# Design review: a minibinder against UPF0235 protein COY07_02810

The target was UPF0235 protein COY07_02810, a bacterial protein from a candidate phylum; the sequence used may be a single domain of it. All structures and binding outcomes in this review were computed, not measured at the bench.

Target sequence: MNTKIVQLIEDLKAKSPLYIRVKVLPKSPKNEVVEVMEDGTYKIRIAAPAEGGKANAELIKFLKKALGANKITILSGKADRLKLIKVT

The binder was a 90-residue minibinder.

Starting design: SILDELRDFLKENGFSESVLKQIQIMIERGGGGPPKSLEELLEKSNIQFISVLLKSPDSKIVTIVVENKKGKHKTFKVDKEEFKEYVENQ

Co-folded model of the target and the binder:
């Protein structure tokens, strides 16, 4: 569990819902949080192609499991690499 | 218009033109979540969260996301300069 995921878990416990900005890198060999960019955006590799909503489905599954969240909602950017995510 | 729809949604949830000014400030900063001063205003309203998304600092289109406390959200894709003029004329 990398430090960035641990921080998000703690943030979720302190405040729900939690809103995070995510930039998705699709077609990756594994799901992982790579870095937090200067503007606070989480750069996340997703082991799925971008097409057909496959990367979105994998992102939701990854974040739900990684954060122990009840629900992951993409509020904006379903067709974009830059997304606004609501975690509850 | 899209901008009138945004204003109306904000007003339906207890907000005024001062929030539009705060959104303009968020746009000028390159997007992100609400500053602390706006968060304090949101606590007294029916708005849960406001965010601004830009693909890059020079993008002409910005995305404004608003969610009320009942979980209804709306997304508004607007021209940056058009929004600035709209706020100035309110």
């Amino acid at each position: 569990m990398n430090t960035k995921i641990v921080q998000l878990i703690e943030d979720l416990k302190a405040k729900s819902p939690l809103y995070i900005r995510v930039k998705v890198l699709p077609k990756s060999p594994k799901n992982e949080v790579v870095e937090v960019m200067e503007d606070g955006t989480y750069k996340i590799r997703i082991a799925a192609p971008a097409e057909g909503g496959k990367a979105n489905a994998e992102l939701i599954k990854f974040l739900k499991k990684a954060l122990g969240a009840n629900k992951i909602t993409i509020l904006s950017g379903k067709a974009d690499r830059l997304k606004l995510i609501k975690v509850t | 218009s899209i901008l009138d729809e945004l204003r109306d949604f904000l007003k339906e949830n207890g907000f005024s033109e001062s929030v539009l000014k705060q959104i303009q400030i968020m746009i000028e900063r390159g997007g992100g979540g609400p500053p602390k001063s706006l968060e304090e205003l949101l606590e007294k309203s029916n708005i849960q969260f406001i965010s601004v998304l830009l693909k890059s600092p020079d993008s002409k289109i910005v995305t404004i996301v608003v969610e009320n406390k009942k979980g209804k959200h709306k997304t508004f894709k607007v021209d940056k300069e058009e929004f600035k003029e709209y706020v100035e004329n309110q």

The starting design met the target mostly through three strands. On strand 1, Q48 and F49 lay against the target's Y19, and F49 also reached the target's L84, where S51 and L53 sat. The backbone of V52 hydrogen-bonded to the target's R21. In the loop after strand 1, K55 formed a salt bridge with the target's D80. On strand 2, V65 touched L84, while E67 paired with the target's K86 and hydrogen-bonded to Y19. On strand 3, H73 rested on the target's L75.

The site was therefore mixed: greasy at L75, L82 and L84, aromatic at Y19, positively charged at R21, K83 and K86, and negatively charged at D80. Each mutation below was made on the parent, meaning the best design so far, and a candidate replaced the parent only if its predicted binding was better.

## G30S

For the G30S candidate, we expected binding on par with the parent's, so the starting design stayed in place. G30 sat in a binder loop with no lasting contact to the target, and S30 made none either. L53 lost its contact with the target's L84 in the new model, but that shift came with no predicted cost. A small polar residue this far from the target probably had little to act on.

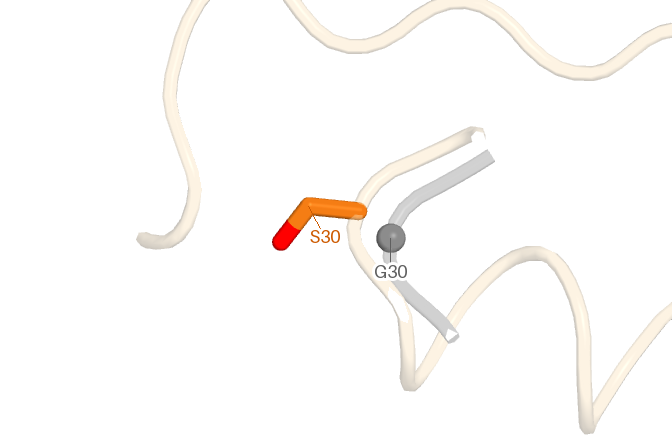
G30S, with the old side chain in gray and the new one in orange; target residues are blue in these close-ups, but none was near enough to draw here. Here and below, any dashes link polar atoms that lie close in one sampled model; the text counts only contacts that most of the models share.

## E39L

The E39L candidate was scored against the parent, and its predicted binding was judged equivalent. The parent was kept. E39 sat on the binder's third helix and had no lasting contact with the target. L39 had none either, so the swap from a charged side chain to a greasy one most likely went unnoticed at the interface.

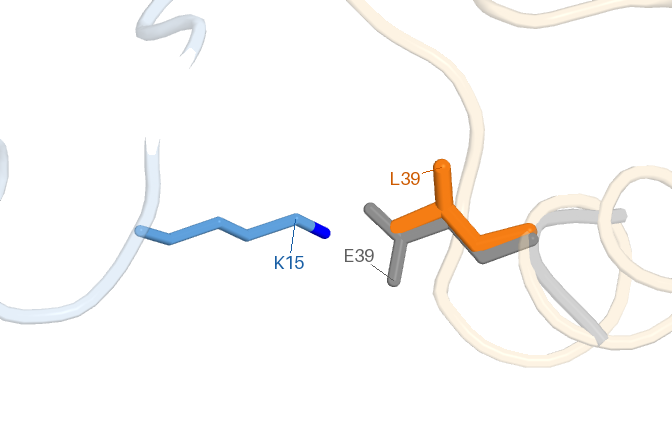
E39L on the binder's third helix, with the target's K15 drawn.

## K55Y

A change was made to the binder: K55Y. The predicted outcome for binding was no change, and the parent carried on. K55 had paired its positive charge with the target's negative D80. Y55 has no such charge, and it found no dependable contact of its own. Losing the salt bridge without a predicted penalty suggests that it contributed little, perhaps because it lay in a loop at the edge of the contact area.

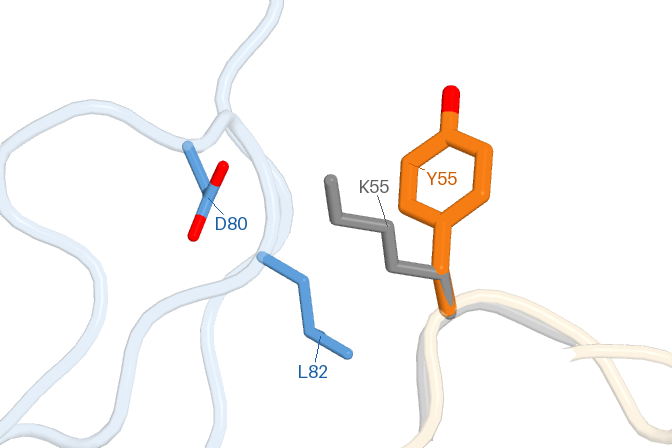
K55Y in the binder loop, with the target's D80 and L82 drawn.

## K55N

Comment attached to K55N: on prediction, it seemed not to matter for binding. The parent again stayed. Asparagine is polar but uncharged, so the salt bridge to the target's D80 disappeared here too, leaving only a light touch on the target's L82. Two quite different replacements, one aromatic and one small and polar, had now removed the same charge pair with the same predicted result.

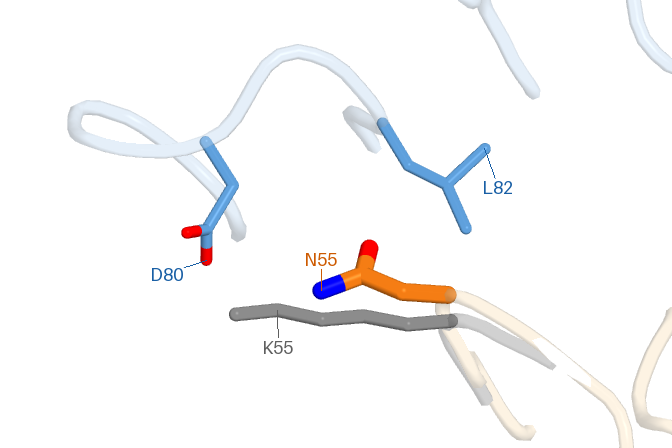
K55N in the binder loop, with the target's D80 and L82 drawn.

## H73I

On this prediction, H73I would make binding no different, so it was not adopted. H73, on strand 3, had rested against the target's L75, and I73 did the same. Isoleucine is greasy and suits a leucine neighbor, which may be why the contact survived. Elsewhere, Q48 let go of the target's Y19, again without a predicted loss.

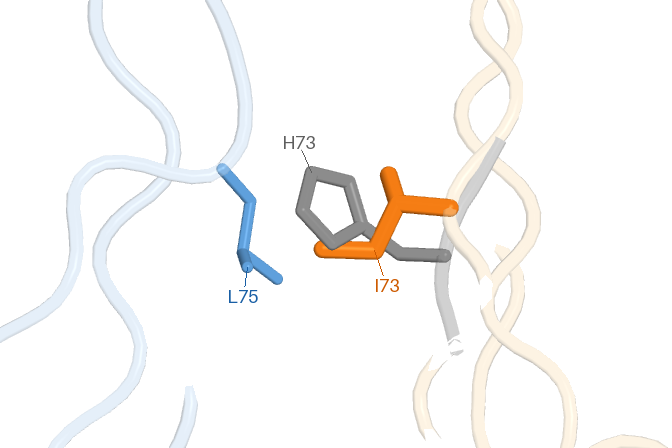
H73I on strand 3, with the target's L75 drawn.

## L54M

For the L54M candidate, we expected binding to match the parent's, and the parent was retained. L54 had only grazed the target's L82, and M54 grazed it in the same way. Both side chains are greasy and similar in size, so this was a mild exchange at a position with little contact to lose.

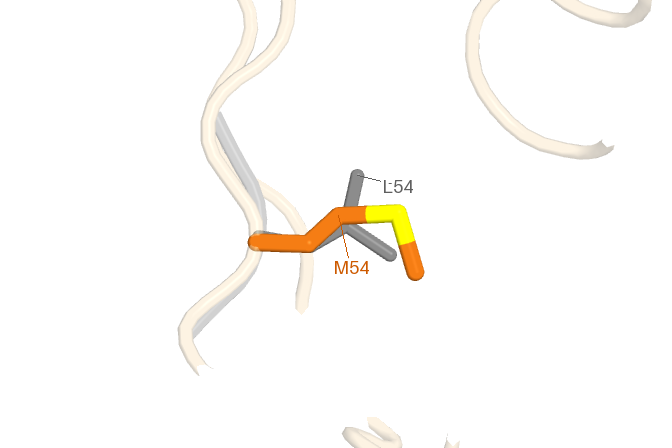
L54M at the end of strand 1, with no target residue near enough to draw.

## E67P

The E67P candidate was scored against the parent, and its predicted binding was judged worse. It was dropped. E67 had been one of the busiest residues in the binder, with a salt bridge to the target's K86 and a hydrogen bond to the target's Y19. The model could not place the proline variant reliably, so its new contacts cannot be read. What is certain is that proline carries no charge to offer K86, and that loss probably contributed to the decline.

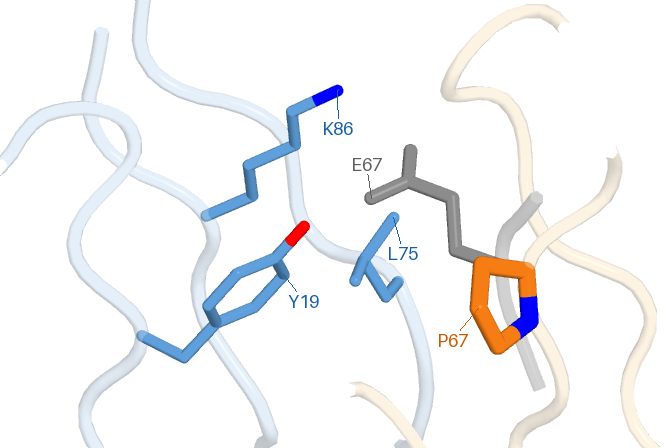
E67P laid onto the earlier design's pose, with the target's Y19, L75 and K86 drawn.

## T63L

A change was made to the binder: T63L. The predicted outcome for binding was no change, and the parent stayed. T63, on strand 2, had made only slight contact with the target's S76, and L63 did no more. Around it the contacts were reshuffled: V65 and T75 both picked up S76, the latter through a hydrogen bond, while Q48 lost Y19 and L53 lost L84. These gains and losses may have offset each other.

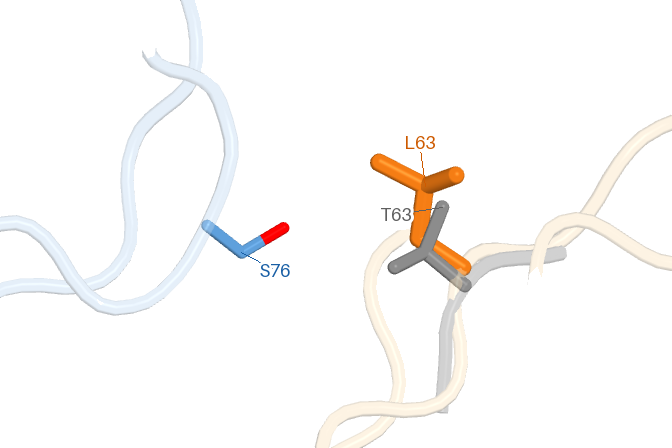
T63L on strand 2, with the target's S76 drawn.

## T63Q

Comment attached to T63Q: on prediction, it seemed not to matter for binding, and the parent was left as it was. Unlike leucine, the longer, polar Q63 did form a hydrogen bond with the target's S76. V65 also reached S76, while Q48 lost its contact with Y19. A new hydrogen bond was thus not enough to lift the prediction, possibly because the loss at Y19 counted against it.

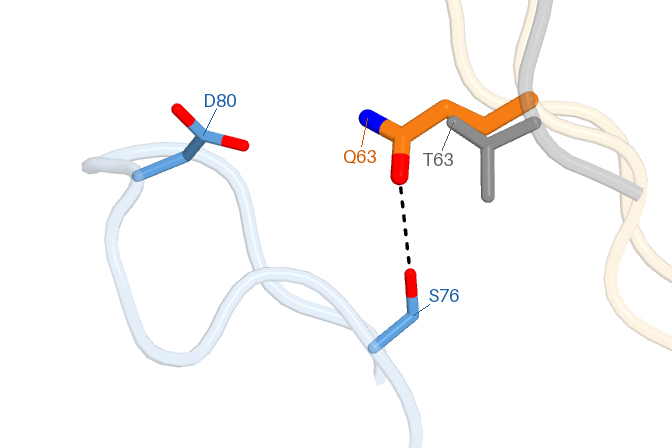
T63Q on strand 2, with the target's S76 and D80 drawn.

## S51D

On this prediction, S51D would make binding no different, so serine stayed at position 51. S51 had rested against the target's L84. D51 instead formed a salt bridge with the target's R21, a natural match of negative with positive, but gave up L84. T75 also gained a hydrogen bond to the backbone of the target's L75. The new charge pair may have been balanced by the lost contact with L84.

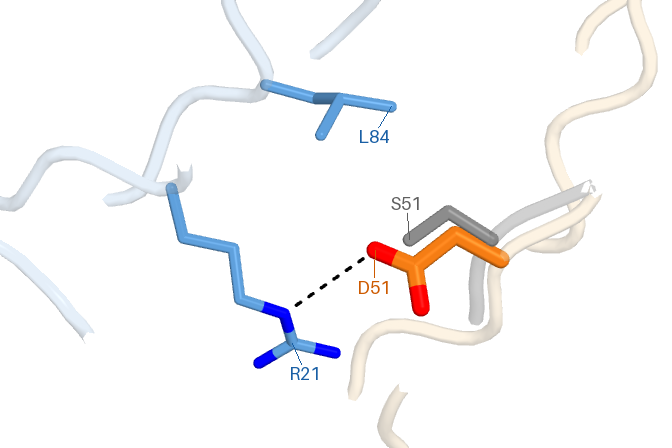
S51D on strand 1, with the target's R21 and L84 drawn.

## F49H

For the F49H candidate, we expected binding to be stronger than the parent's, and it became the new parent. F49 had touched both Y19 and L84 on the target. H49 kept Y19 but released L84. Histidine is also aromatic, though smaller and more polar, and that may have suited the tyrosine.

The surroundings moved as well. H73 gained a hydrogen bond to the backbone of the target's L75, while Q48 lost Y19 and K55 lost its salt bridge with D80. The contacts do not show which of these shifts lay behind the predicted gain.

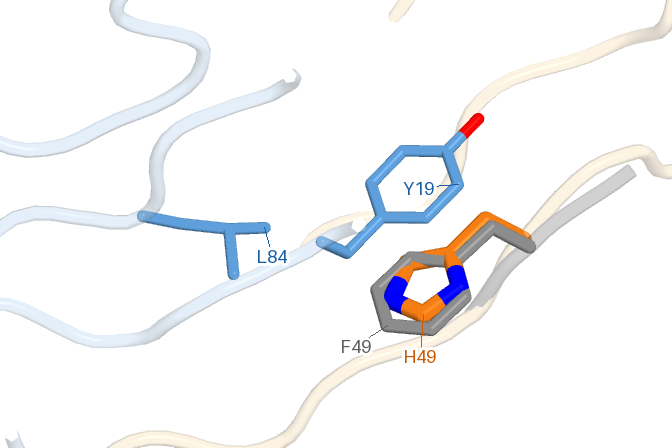
F49H on strand 1, with the target's Y19 and L84 drawn.

## V65F

The V65F candidate was scored against the H49 parent, and its predicted binding was judged worse. Valine was kept. V65 had touched the target's L84; the larger F65 touched both L84 and L75, so its own contacts actually grew. Its neighbors paid for it: H73 lost its hydrogen bond and its packing at L75, and E67 lost its packing against K86. The bulky ring probably crowded out side chains that had been using the same surface.

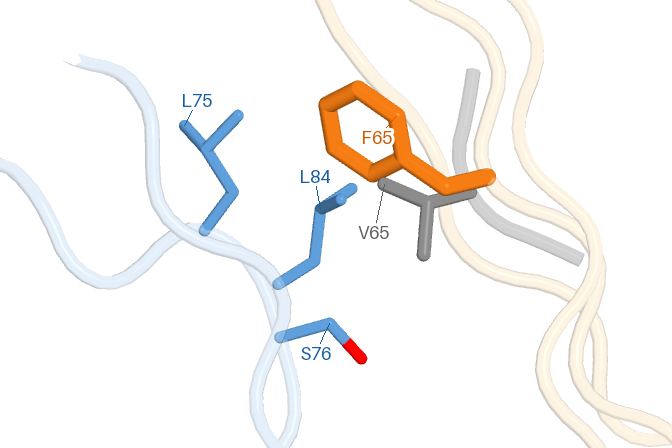
V65F on strand 2, with the target's L75, S76 and L84 drawn.

## S51D, tested a second time

A change was made to the binder: S51D, this time with H49 in place. The predicted outcome for binding was an improvement, and D51 joined the parent. As before, aspartate formed a salt bridge with the target's R21. The difference was that D51 now also kept the contact with L84 that serine had made. Having both contacts at once may explain the better result, although the change of background at position 49 could have helped in ways the contacts do not show.

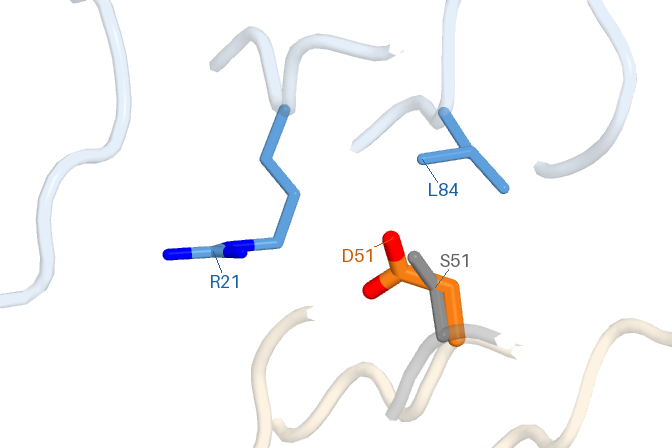
S51D on the H49 background, with the target's R21 and L84 drawn.

## Q48L

Comment attached to Q48L: on prediction, it seemed not to matter for binding. The parent, now carrying H49 and D51, was unchanged. Q48 had only light contact with the target's P17 and Y19, and L48 had equally light contact with Y19 and K86. L53 gained a contact with R21. Swapping a polar side chain for a greasy one probably made little difference where so little was touching.

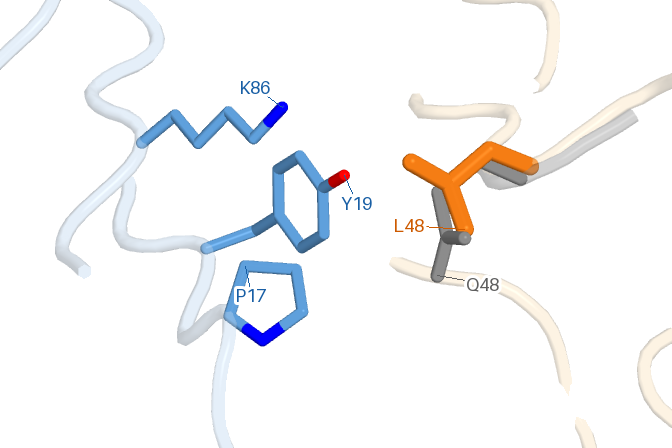
Q48L on strand 1, with the target's P17, Y19 and K86 drawn.

## L53Y

On this prediction, L53Y would make binding weaker, so leucine stayed. L53 had nestled against the target's L82, K83 and L84. Y53 kept L82, lost K83 and L84, and turned to R21 and S76 instead, with a hydrogen bond to S76. The polar contact evidently did not make up for the change. Tyrosine is larger and more polar than leucine, and so was probably a poorer match for this greasy patch.

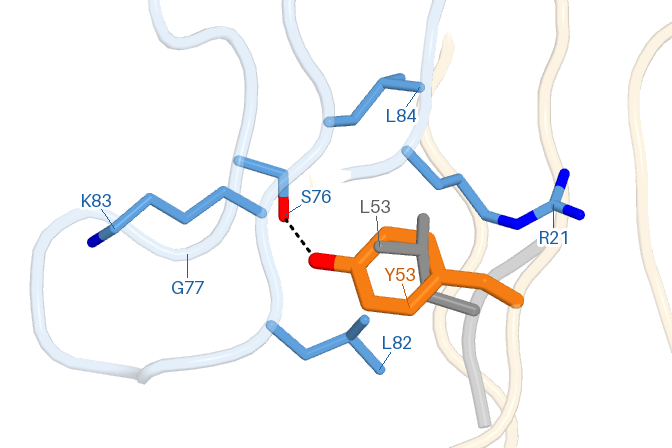
L53Y on strand 1, with the target's R21, S76, G77, L82, K83 and L84 drawn.

## K77E

For the K77E candidate, we expected binding on par with the parent's, and the parent was kept. In this parent, K77 on strand 3 held the salt bridge with the target's D80. E77, with the same negative charge as D80, had no lasting contact. K55 then formed a salt bridge with D80 in its place, which may be why the reversal of charge carried no predicted cost.

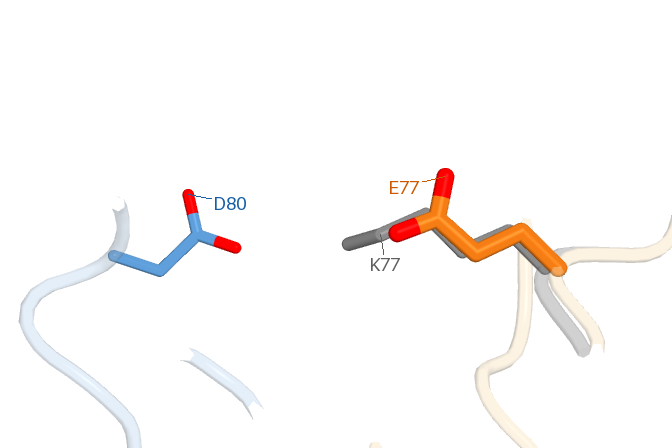
K77E on strand 3, with the target's D80 drawn.

## E67D

The E67D candidate was scored against the parent, and its predicted binding was judged better. It was carried forward. D67 kept everything E67 had: the salt bridge with the target's K86, the hydrogen bond to Y19, and packing against both. It also added a contact with L75.

Nearby, Q48 settled more firmly against P17 and Y19, and V65 reached L75. Aspartate has the same charge as glutamate on a shorter side chain, which may have let this corner fit together more closely.

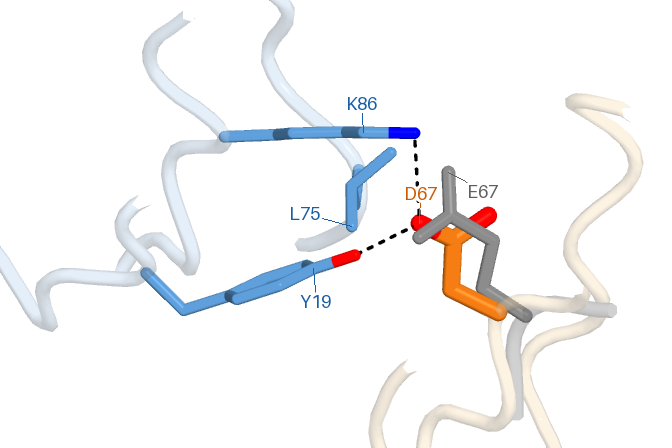
E67D on strand 2, with the target's Y19, L75 and K86 drawn.

## The final design

The best design carried F49H, S51D and E67D. Its predicted binding was far better than the starting design's, and its interface was modelled with confidence.

Final sequence: SILDELRDFLKENGFSESVLKQIQIMIERGGGGPPKSLEELLEKSNIQHIDVLLKSPDSKIVTIVVDNKKGKHKTFKVDKEEFKEYVENQ

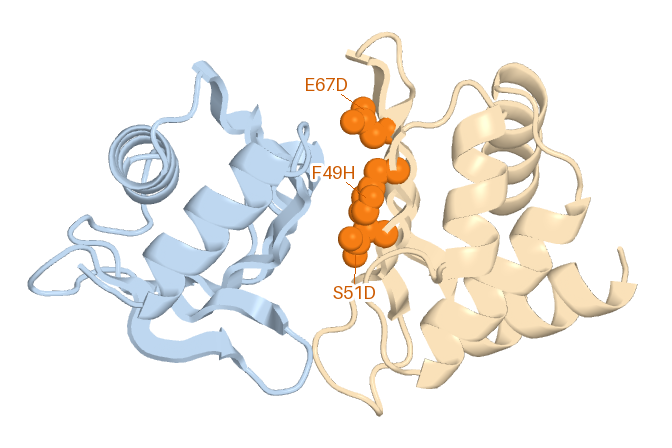
The whole final complex, with the target in pale blue, the binder in pale orange, and the changed side chains at 49, 51 and 67 as orange spheres.

## What this target wants from a binder

The predictions favored an interface carried by strands 1 and 2 of the binder, with support from strand 3. The clearest theme was negative charge facing the target's positive residues. At position 67, an acid paired with K86 and hydrogen-bonded to Y19; aspartate was predicted to do better than glutamate, and proline did worse. At position 51, aspartate paired with R21, but it was predicted to help only once H49 was present and the contact with L84 was kept.

At position 49, the predictions favored histidine over phenylalanine against Y19. Only that one swap was tried, and several neighbors moved with it, so the reason remains open.

The greasy patch around L75, L82 and L84 called for side chains of modest size. Leucine at 53 and valine at 65 were favored, while tyrosine and phenylalanine in those places were predicted to weaken binding, even though each made new contacts. A larger side chain or an extra hydrogen bond is therefore best judged by what its neighbors give up.

Other positions were forgiving. The salt bridge with D80 looked dispensable at K55, and K77 could be reversed in charge when K55 took over the pairing. Positions 48, 54, 63 and 73 each tolerated the changes tried, though H73 was tested only before it gained its hydrogen bond to L75. Positions 30 and 39 lay away from the contacts, and the changes there had no predicted effect.

For the next round, the predictions favor keeping D51, L53, V65 and D67, treating H49 as useful but not fully explained, and avoiding proline at 67 and bulky aromatics at 53 and 65.